Changing an antibody Fv against acylphosphatase

The target is acylphosphatase from Gammaproteobacteria: MSDRTVKVVVYGHVQGVGFRYFTMQQADQLGLKGHAINLADGSVEVLASGPRYAVTKLLEWLQQGPRTAQVERIVVDDVPMSLVTERGFRAG

The starting Fv, numbered sequentially along each chain, is: VH: QVQLQQSGAELARPGASVKLSCKATGYTSTSNEMQWVKQRPGQGMEWIGAINLNKGFTRYTQKFKGKATLTADKSSSTAFMQLRSLASEDSAVYYCAREVFLGGFNRVDYWGQGTTLTVSS VL: QAVVTQESALTTSPGETVTLTCRSSTGAVTSHASANWVQEKPDHLFTGLIGGTTNRAPGVPARFSGSLIGDKAALTITGAQTEDEAIYFCALLSGRYTVFGGGTKLTVL

The predicted pose of the binder on its target:
């Protein structure tokens, strides 16, 4: 299966609740590269790259997030793989 | 097969309130928002807002905050929109439409048949 | 708040290729990636055609395709048919709002 690279913006009560850390754990288990970072408007940006099946599983997980968060909505964009400069997945 | 069945036409007086409904049948998706859209004759579409059928979160266009109130009954898979303080500019056809997140994409896929609201003195 | 601009009307002929465009006032549509295309036929019959800018909905004919052209989203009909005569709306889905364009009336003569 082909690779997929996505930028996801996650809206809800998602900052200050361990969201980026748990996203990193999920992405590491799935072998995905990228990052999760807080945005100024209170949302979280997730950049993720890897096998399509693994990206799909991360996206399914992001719809709920960890029990400490309230995910209201995610918006997904396909983006060029060149935007991913990380060798692994980074929170922060 | 997904269907969105909207409530019937409404005739109202200025200053009144009306509550429109949109019942979803034929699907089990858990990642859904119900969108509400206003269309006046010969004009484009105006997005009013959306409600998550399972979690109850709402989003509104600034213009409709205070005018429209979105609610949902999860057990019957029905979304509601109440419009208050009706005026002639509220006369329009109102649609509900489903937004799903499937296959990693946000898509507005199914639309109700529309409910015509006429506000006349 | 964003304004979404579309051609008001376009005319094509059966068998021709026609492209409709969708521009956002807030910048290139590539930053919004969640462009949706919706067809309105007579008697208020709405059909979702494209989501995520390029993703065709199930059951939508292959002659409909979505893409990016420069800073705009585009809907291309390759080999237009008389039944494609309709109004086509672009909608940009974001985390806070959805914004519809004014619609493009496509005439197939």
């Amino acid at each position: 299966m082909s690779d997929r690279t996505v930028k996801v913006v996650v809206y809800g009560h998602v900052q200050g609740v361990g969201f980026r850390y748990f996203t990193m754990q999920q992405a590491d288990q799935l072998g995905l590269k990228g990052h999760a970072i807080n945005l100024a408007d209170g949302s979280v940006e997730v950049l993720a790259s890897g096998p399509r099946y693994a990206v799909t599983k991360l996206l399914e997980w992001l719809q709920q997030g960890p029990r400490t968060a309230q995910v209201e909505r995610i918006v997904v964009d396909d983006v060029p793989m060149s935007l991913v400069t990380e060798r692994g997945f980074r929170a922060g | 097969q997904v269907q969105l069945q909207q409530s019937g036409a409404e005739l109202a007086r200025p200053g009144a309130s009306v509550k429109l409904s949109c019942k979803a049948t034929g699907y089990t998706s858990t990642s859904n928002e119900m969108q509400w859209v206003k269309q006046r004759p010969g004009q484009g579409m105006e997005w009013i807002g959306a409600i998550n059928l399972n979690k109850g979160f709402t989003r509104y266009t600034q213009k409709f905050k205070g005018k429209a109130t979105l609610t949902a009954d999860k057990s019957s898979s029905t979304a509601f929109m109440q419009l208050r303080s009706l005026a002639s500019e509220d006369s329009a056809v109102y649609y509900c439409a489903r937004e799903v997140f499937l296959g990693g994409f946000n898509r507005v896929d199914y639309w109700g048949q529309g409910t015509t609201l006429t506000v006349s003195s | 708040q964003a304004v979404v601009t579309q051609e008001s009307a376009l005319t094509t002929s059966p068998g021709e290729t026609v492209t409709l465009t969708c521009r956002s006032s807030t910048g290139a549509v590539t930053s919004h990636a969640s462009a949706n295309w919706v067809q309105e036929k007579p008697d208020h019959l709405f059909t979702g055609l494209i989501g995520g800018t390029t993703n065709r909905a199930p059951g939508v004919p292959a002659r409909f395709s979505g893409s990016l052209i420069g800073d705009k989203a585009a809907l291309t009909i390759t080999g237009a048919q008389t039944e494609d005569e309709a109004i086509y709306f672009c909608a940009l889905l974001s985390g806070r709002y959805t914004v519809f364009g004014g619609g493009t009336k496509l005439t197939v003569l």

All structures and binding effects here are computed by a model, not measured.

1. Heavy-chain N52D/G103Y and light-chain G95F replace residues that graze target E72, R4 and Y11/R73/V75, respectively. Together they strongly disfavor predicted binding. The model cannot place the variant reliably; aromatic rings may not fit where the glycines were, but no change is isolated.

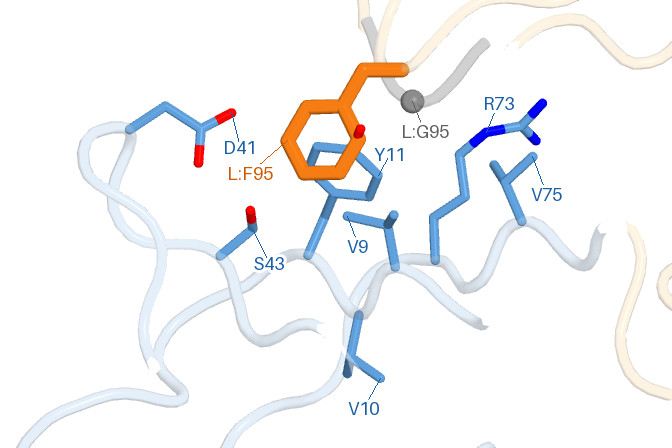
Light-chain G95F laid onto the earlier pose near target Y11, R73 and V75, with the old side chain gray, the new one orange and target residues blue. These views use one predicted model apiece and draw its polar contacts as dashes; the text goes by what most predictions agree on, which may be fewer bonds.

2. Heavy-chain R59Y, in CDR-H2, replaces an arginine lying against target R73 despite their like charges. Predicted binding is weaker. The tyrosine hydrogen-bonds to target E72 and contacts form elsewhere, but heavy-chain S31 and light-chain S94 lose their hydrogen bonds to target Q63 and R73. Relieving the repulsion apparently does not repay the lost packing and bonds.

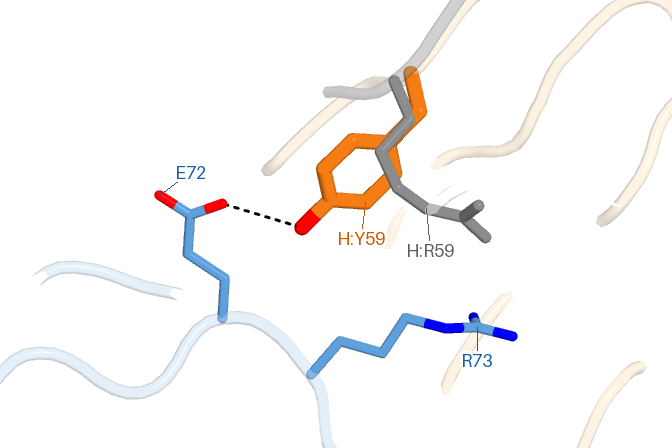
Heavy-chain R59Y with target E72 and R73.

3. Heavy-chain E33L, in CDR-H1, removes a salt bridge to target R73. The change has essentially no effect on predicted binding, and the incumbent stays. The leucine makes little contact, but the pose shifts: heavy-chain R59 leaves target R73 for a salt bridge with target E72, which may compensate.

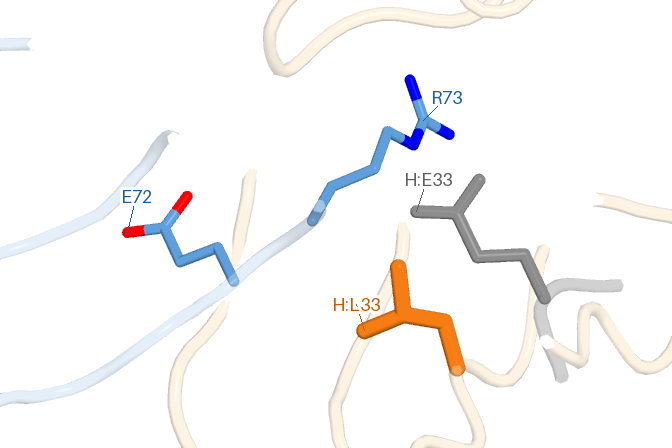
Heavy-chain E33L with target E72 and R73.

4. Light-chain L93M/S94D/R96G alters CDR-L3, where L93 skims target R73 and V75, S94 hydrogen-bonds through its backbone to target R73, and R96 just reaches target D41. This binder is predicted to hold the target less well than the incumbent. The methionine fits more closely against target R73 and V75, but the aspartate falls out of contact. The lost backbone bond may outweigh the added packing.

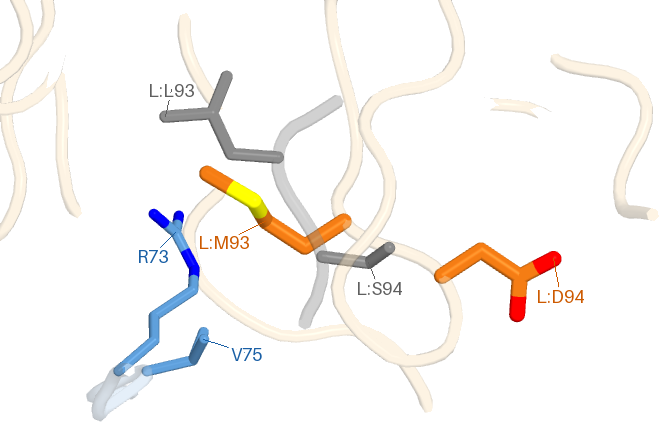
Light-chain L93M/S94D with target R73 and V75.

5. Light-chain S34M replaces a CDR-L1 serine at the fringe of target V75, V76 and D77. So changed, the binder is expected to bind about as strongly, and the incumbent stays. The methionine rests on target V75, a natural hydrophobic partner, and light-chain S31 and R96 gain contacts. Why these bring no benefit is unclear.

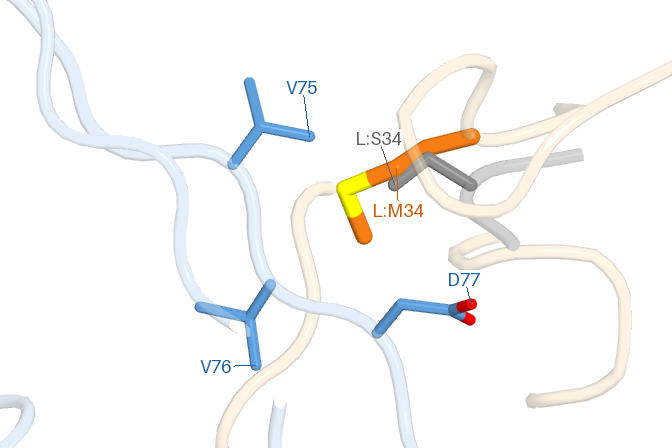
Light-chain S34M with target V75, V76 and D77.

6. Heavy-chain V100P/R107Y changes CDR-H3 residues that lie clear of the target, while light-chain L93I changes the leucine skimming target R73 and V75. Predicted binding strength persists, and the changes are not kept. The new residues engage no more than the old. Gains elsewhere, including heavy-chain F105 against target D78, may offset the loss of light-chain S94's bond to target R73.

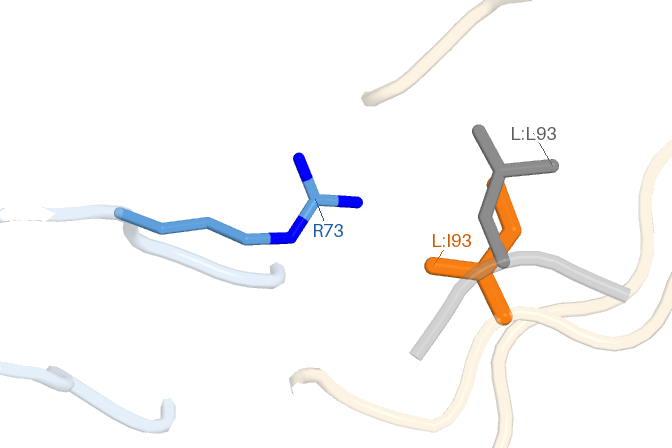
Light-chain L93I with target R73.

7. Heavy-chain F57R replaces a ring lying on target E72, and light-chain H32N/A33N replaces residues brushing target D77. The combination disfavors modelled binding. The arginine keeps the packing and adds a salt bridge to target E72, but heavy-chain S31 loses its bond to target Q63. Charge pairing may be a poor substitute for the ring, though the asparagines could also contribute.

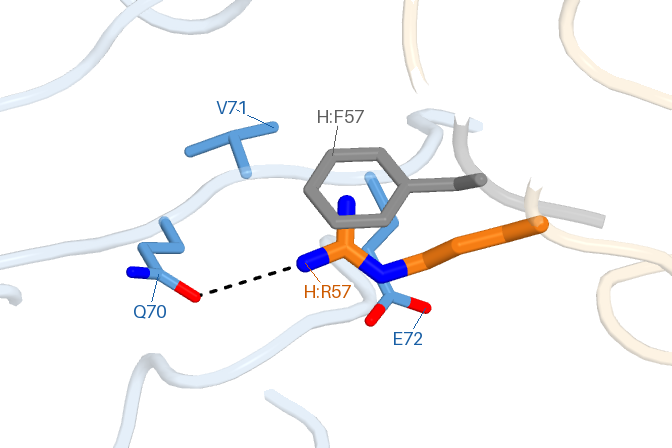
Heavy-chain F57R with target Q70, V71 and E72.

8. Heavy-chain F101L changes the CDR-H3 residue nestled among target L59, Q63, I74 and V76. Predicted binding is stronger, and this design becomes the incumbent. The leucine gives up target L59 but keeps the rest. A smaller, branched hydrophobe probably fits this patch between helix and strand more comfortably than a rigid ring.

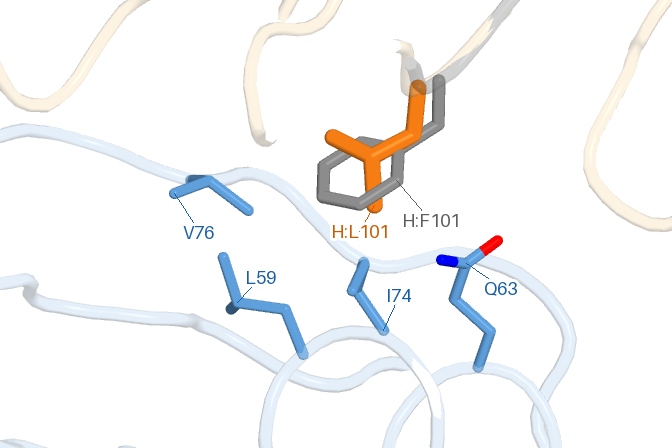
Heavy-chain F101L with target L59, Q63, I74 and V76.

9. Heavy-chain L53P and light-chain L93I/T98V change residues of which only L93 reaches the target, lightly, at R73 and V75. The set weakens predicted binding. The isoleucine draws away from target V75, and light-chain S94 loses its backbone bond to target R73. Altered loop shape is a plausible cause, though the responsible change is unknown.

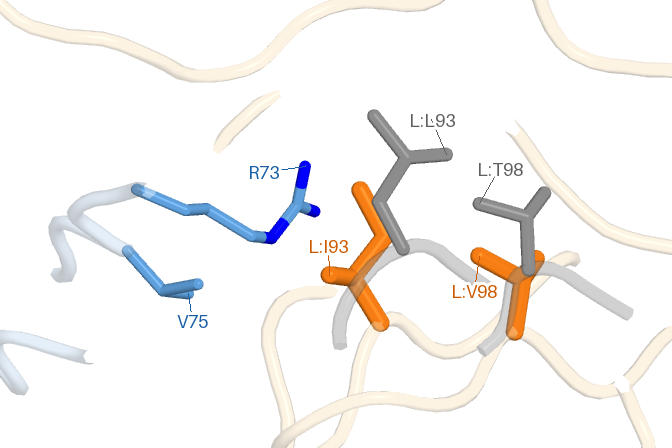
Light-chain L93I/T98V with target R73 and V75.

10. Heavy-chain R59S/G104Y and light-chain G95H replace, respectively, the arginine against target R73, a glycine whose backbone bonds to target R4, and the glycine near target Y11, R73 and V75. This binder is predicted to stick far less well than the incumbent. No dependable pose emerges. As in design 1, rings replace glycines and may crowd the interface, but losing the arginine could matter too.

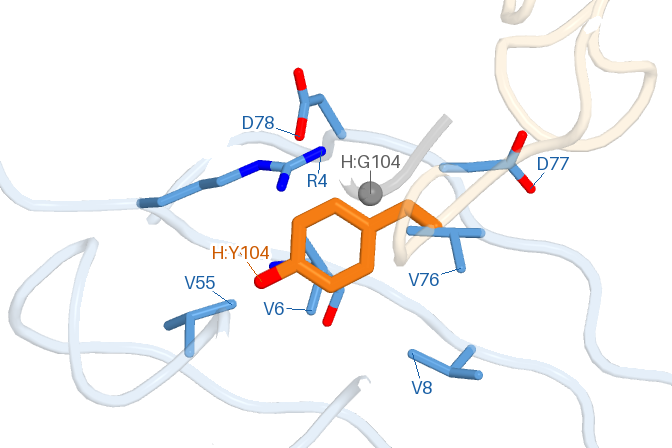
Heavy-chain G104Y laid onto the earlier pose near target R4, V6, V76 and D78.

11. Heavy-chain K55I/N106T replaces side chains that hydrogen-bond to the target backbone, K55 at Q63 and V71 and N106 at I74 and V76; light-chain A33Y replaces an alanine brushing target D77. With these changes, the binder is expected to bind much less strongly. The isoleucine lies against target Q70 and E72, the threonine disengages, and heavy-chain L101 loses target V76. Isoleucine cannot donate a side-chain hydrogen bond and threonine is probably too short, so lost backbone anchors are the likeliest explanation.

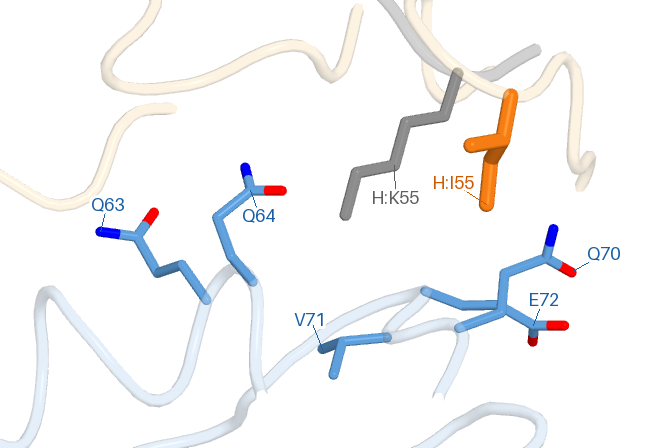
Heavy-chain K55I with target Q63, Q70, V71 and E72.

12. Heavy-chain R107Y, now alone, changes a CDR-H3 residue that makes no lasting contact with the target. Predicted binding strength shrinks. The tyrosine stays clear as well, so contacts do not explain the result. Its neutral showing in design 6 came with other changes and an earlier incumbent.

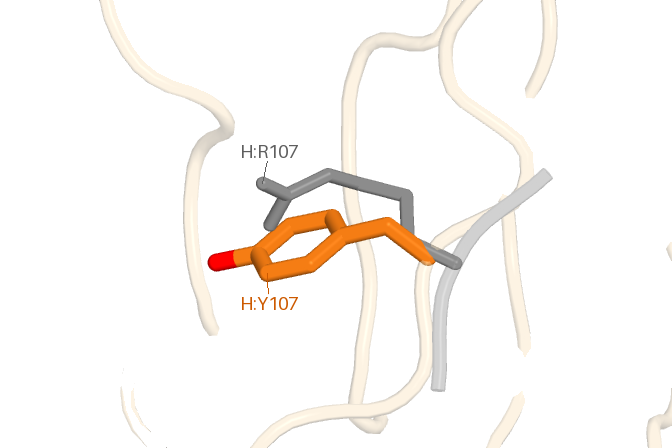
Heavy-chain R107Y, with no target residue close enough to draw.

13. Heavy-chain S31M/R59N/L101R replaces the serine bonded to target Q63, the arginine against target R73, and the leucine on target Q63, I74 and V76. These changes strongly disfavor predicted binding. The model finds no trustworthy arrangement for the complex. Putting a charge on a largely hydrophobic patch is a likely problem, although each change removes a contacting side chain.

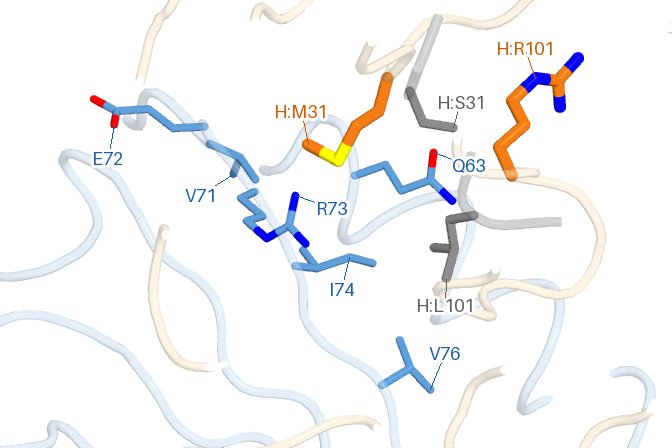
Heavy-chain S31M/L101R with target Q63, R73, I74 and V76.

14. Heavy-chain F57L replaces the CDR-H2 ring on target E72. Predicted binding is much weaker. The leucine still lies against that glutamate, so no lost partner accounts for the drop. Together with design 7, this suggests that the broad, flat ring matters, perhaps by covering the glutamate's aliphatic stem or supporting the loop.

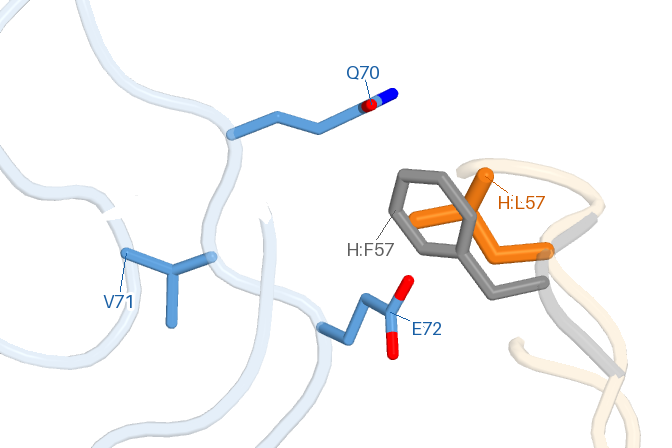
Heavy-chain F57L with target Q70, V71 and E72.

15. Heavy-chain G104Q/F105Y changes residues that meet target R4 through a backbone bond and packing, respectively, while light-chain L93I changes the leucine near target R73 and V75. The set weakens modelled binding. Yet the target R4 contacts survive, the glutamine reaches target T56 and L59, and the tyrosine hydrogen-bonds to target D78. The contacts do not explain the loss; the loop may need glycine's conformational freedom.

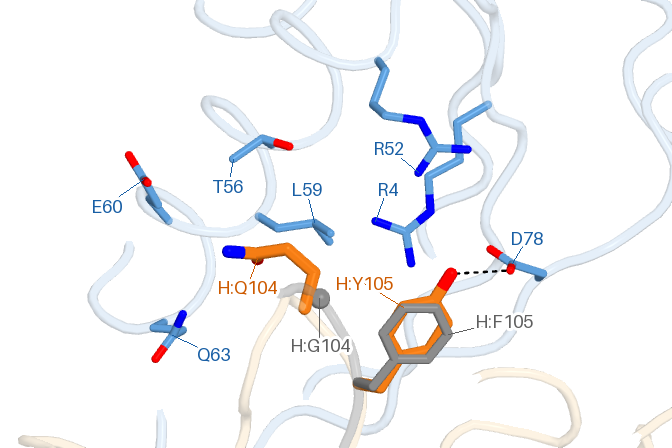
Heavy-chain G104Q/F105Y with target R4, T56, L59 and D78.

16. Heavy-chain R107S/V108I changes CDR-H3 residues that sit away from the target, alongside light-chain L93I near target R73 and V75. This binder is predicted to hold the target better than the incumbent and replaces it. Neither new heavy-chain residue engages, and light-chain I93 only grazes target R73, so any benefit is presumably indirect, perhaps through loop support. No single change can be credited, and L93I has also appeared in neutral and poorer designs.

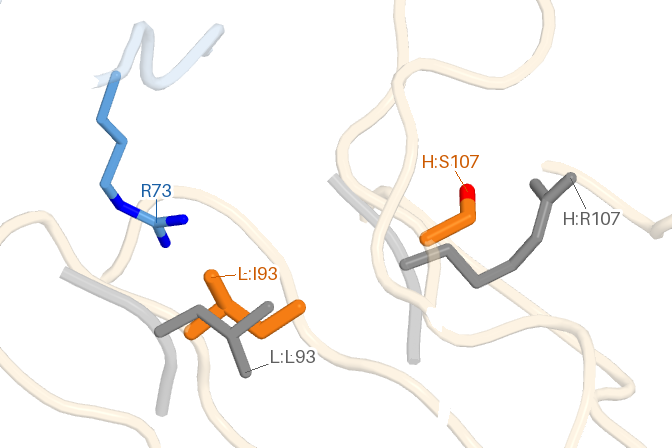
Heavy-chain R107S and light-chain L93I with target R73.

17. Heavy-chain S29F changes a CDR-H1 serine that stands apart from the target. The changed binder is expected to bind less strongly. The phenylalanine also stays out of reach, and light-chain R96 gains contact with target Y11, neither of which explains the decline.

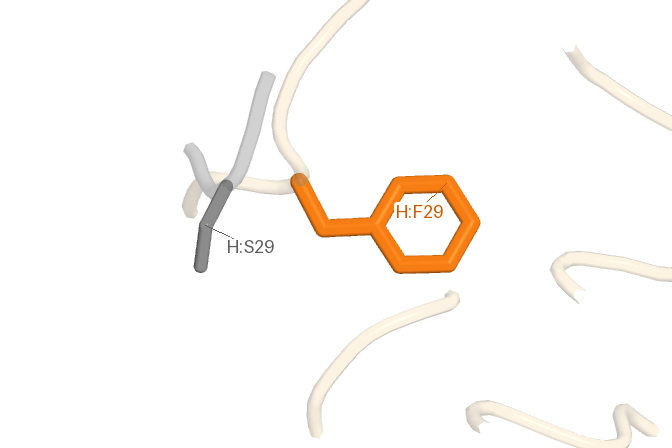
Heavy-chain S29F, with no target residue close enough to draw.

The best overall is design 16, which carries heavy-chain F101L/R107S/V108I and light-chain L93I. Its interface is confidently modelled, and its predicted binding is far better than that of the starting Fv.

Its sequence is: VH: QVQLQQSGAELARPGASVKLSCKATGYTSTSNEMQWVKQRPGQGMEWIGAINLNKGFTRYTQKFKGKATLTADKSSSTAFMQLRSLASEDSAVYYCAREVLLGGFNSIDYWGQGTTLTVSS VL: QAVVTQESALTTSPGETVTLTCRSSTGAVTSHASANWVQEKPDHLFTGLIGGTTNRAPGVPARFSGSLIGDKAALTITGAQTEDEAIYFCALISGRYTVFGGGTKLTVL

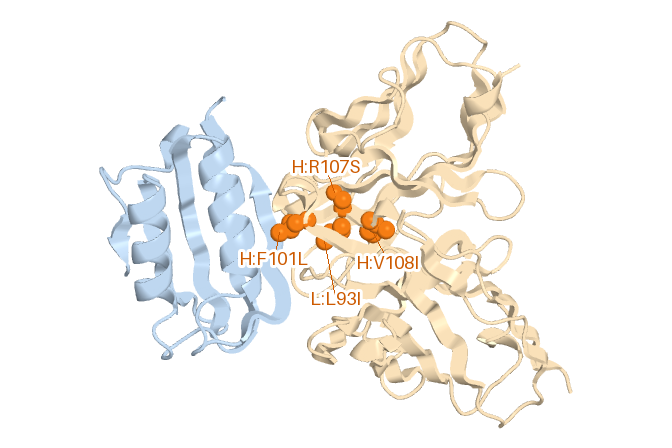
The final complex, with the target pale blue, the binder pale orange and side chains that differ from the start as orange spheres.

The predictions favor a binder that follows the target strand from V71 to V76 and grips its backbone, using a long donor such as heavy-chain K55 and an amide such as heavy-chain N106, although these were only changed together. The patch around target Q63, I74 and V76 suits a moderate hydrophobe at heavy-chain 101, with leucine preferred to phenylalanine. Over target E72 the preference reverses, and heavy-chain 57 does best with its ring.

Target R73 is met by salt bridges from heavy-chain E33 and E99 and by backbone bonds from light-chain S94 and G95. Heavy-chain E33 can give way to leucine with a shift in pose, whereas every design replacing heavy-chain R59 fares worse, despite its like charge. Target R4 is held by heavy-chain F105 and the backbones of heavy-chain G103 and G104.

The predictions argue against combinations that enlarge these heavy-chain or light-chain glycines or put a charge at heavy-chain 101, and against lone aromatic changes at heavy-chain 29 or 107. They give little reward for extra contacts as such, and favor keeping the backbone hydrogen bonds while refining side-chain fit and the residues that support the loops.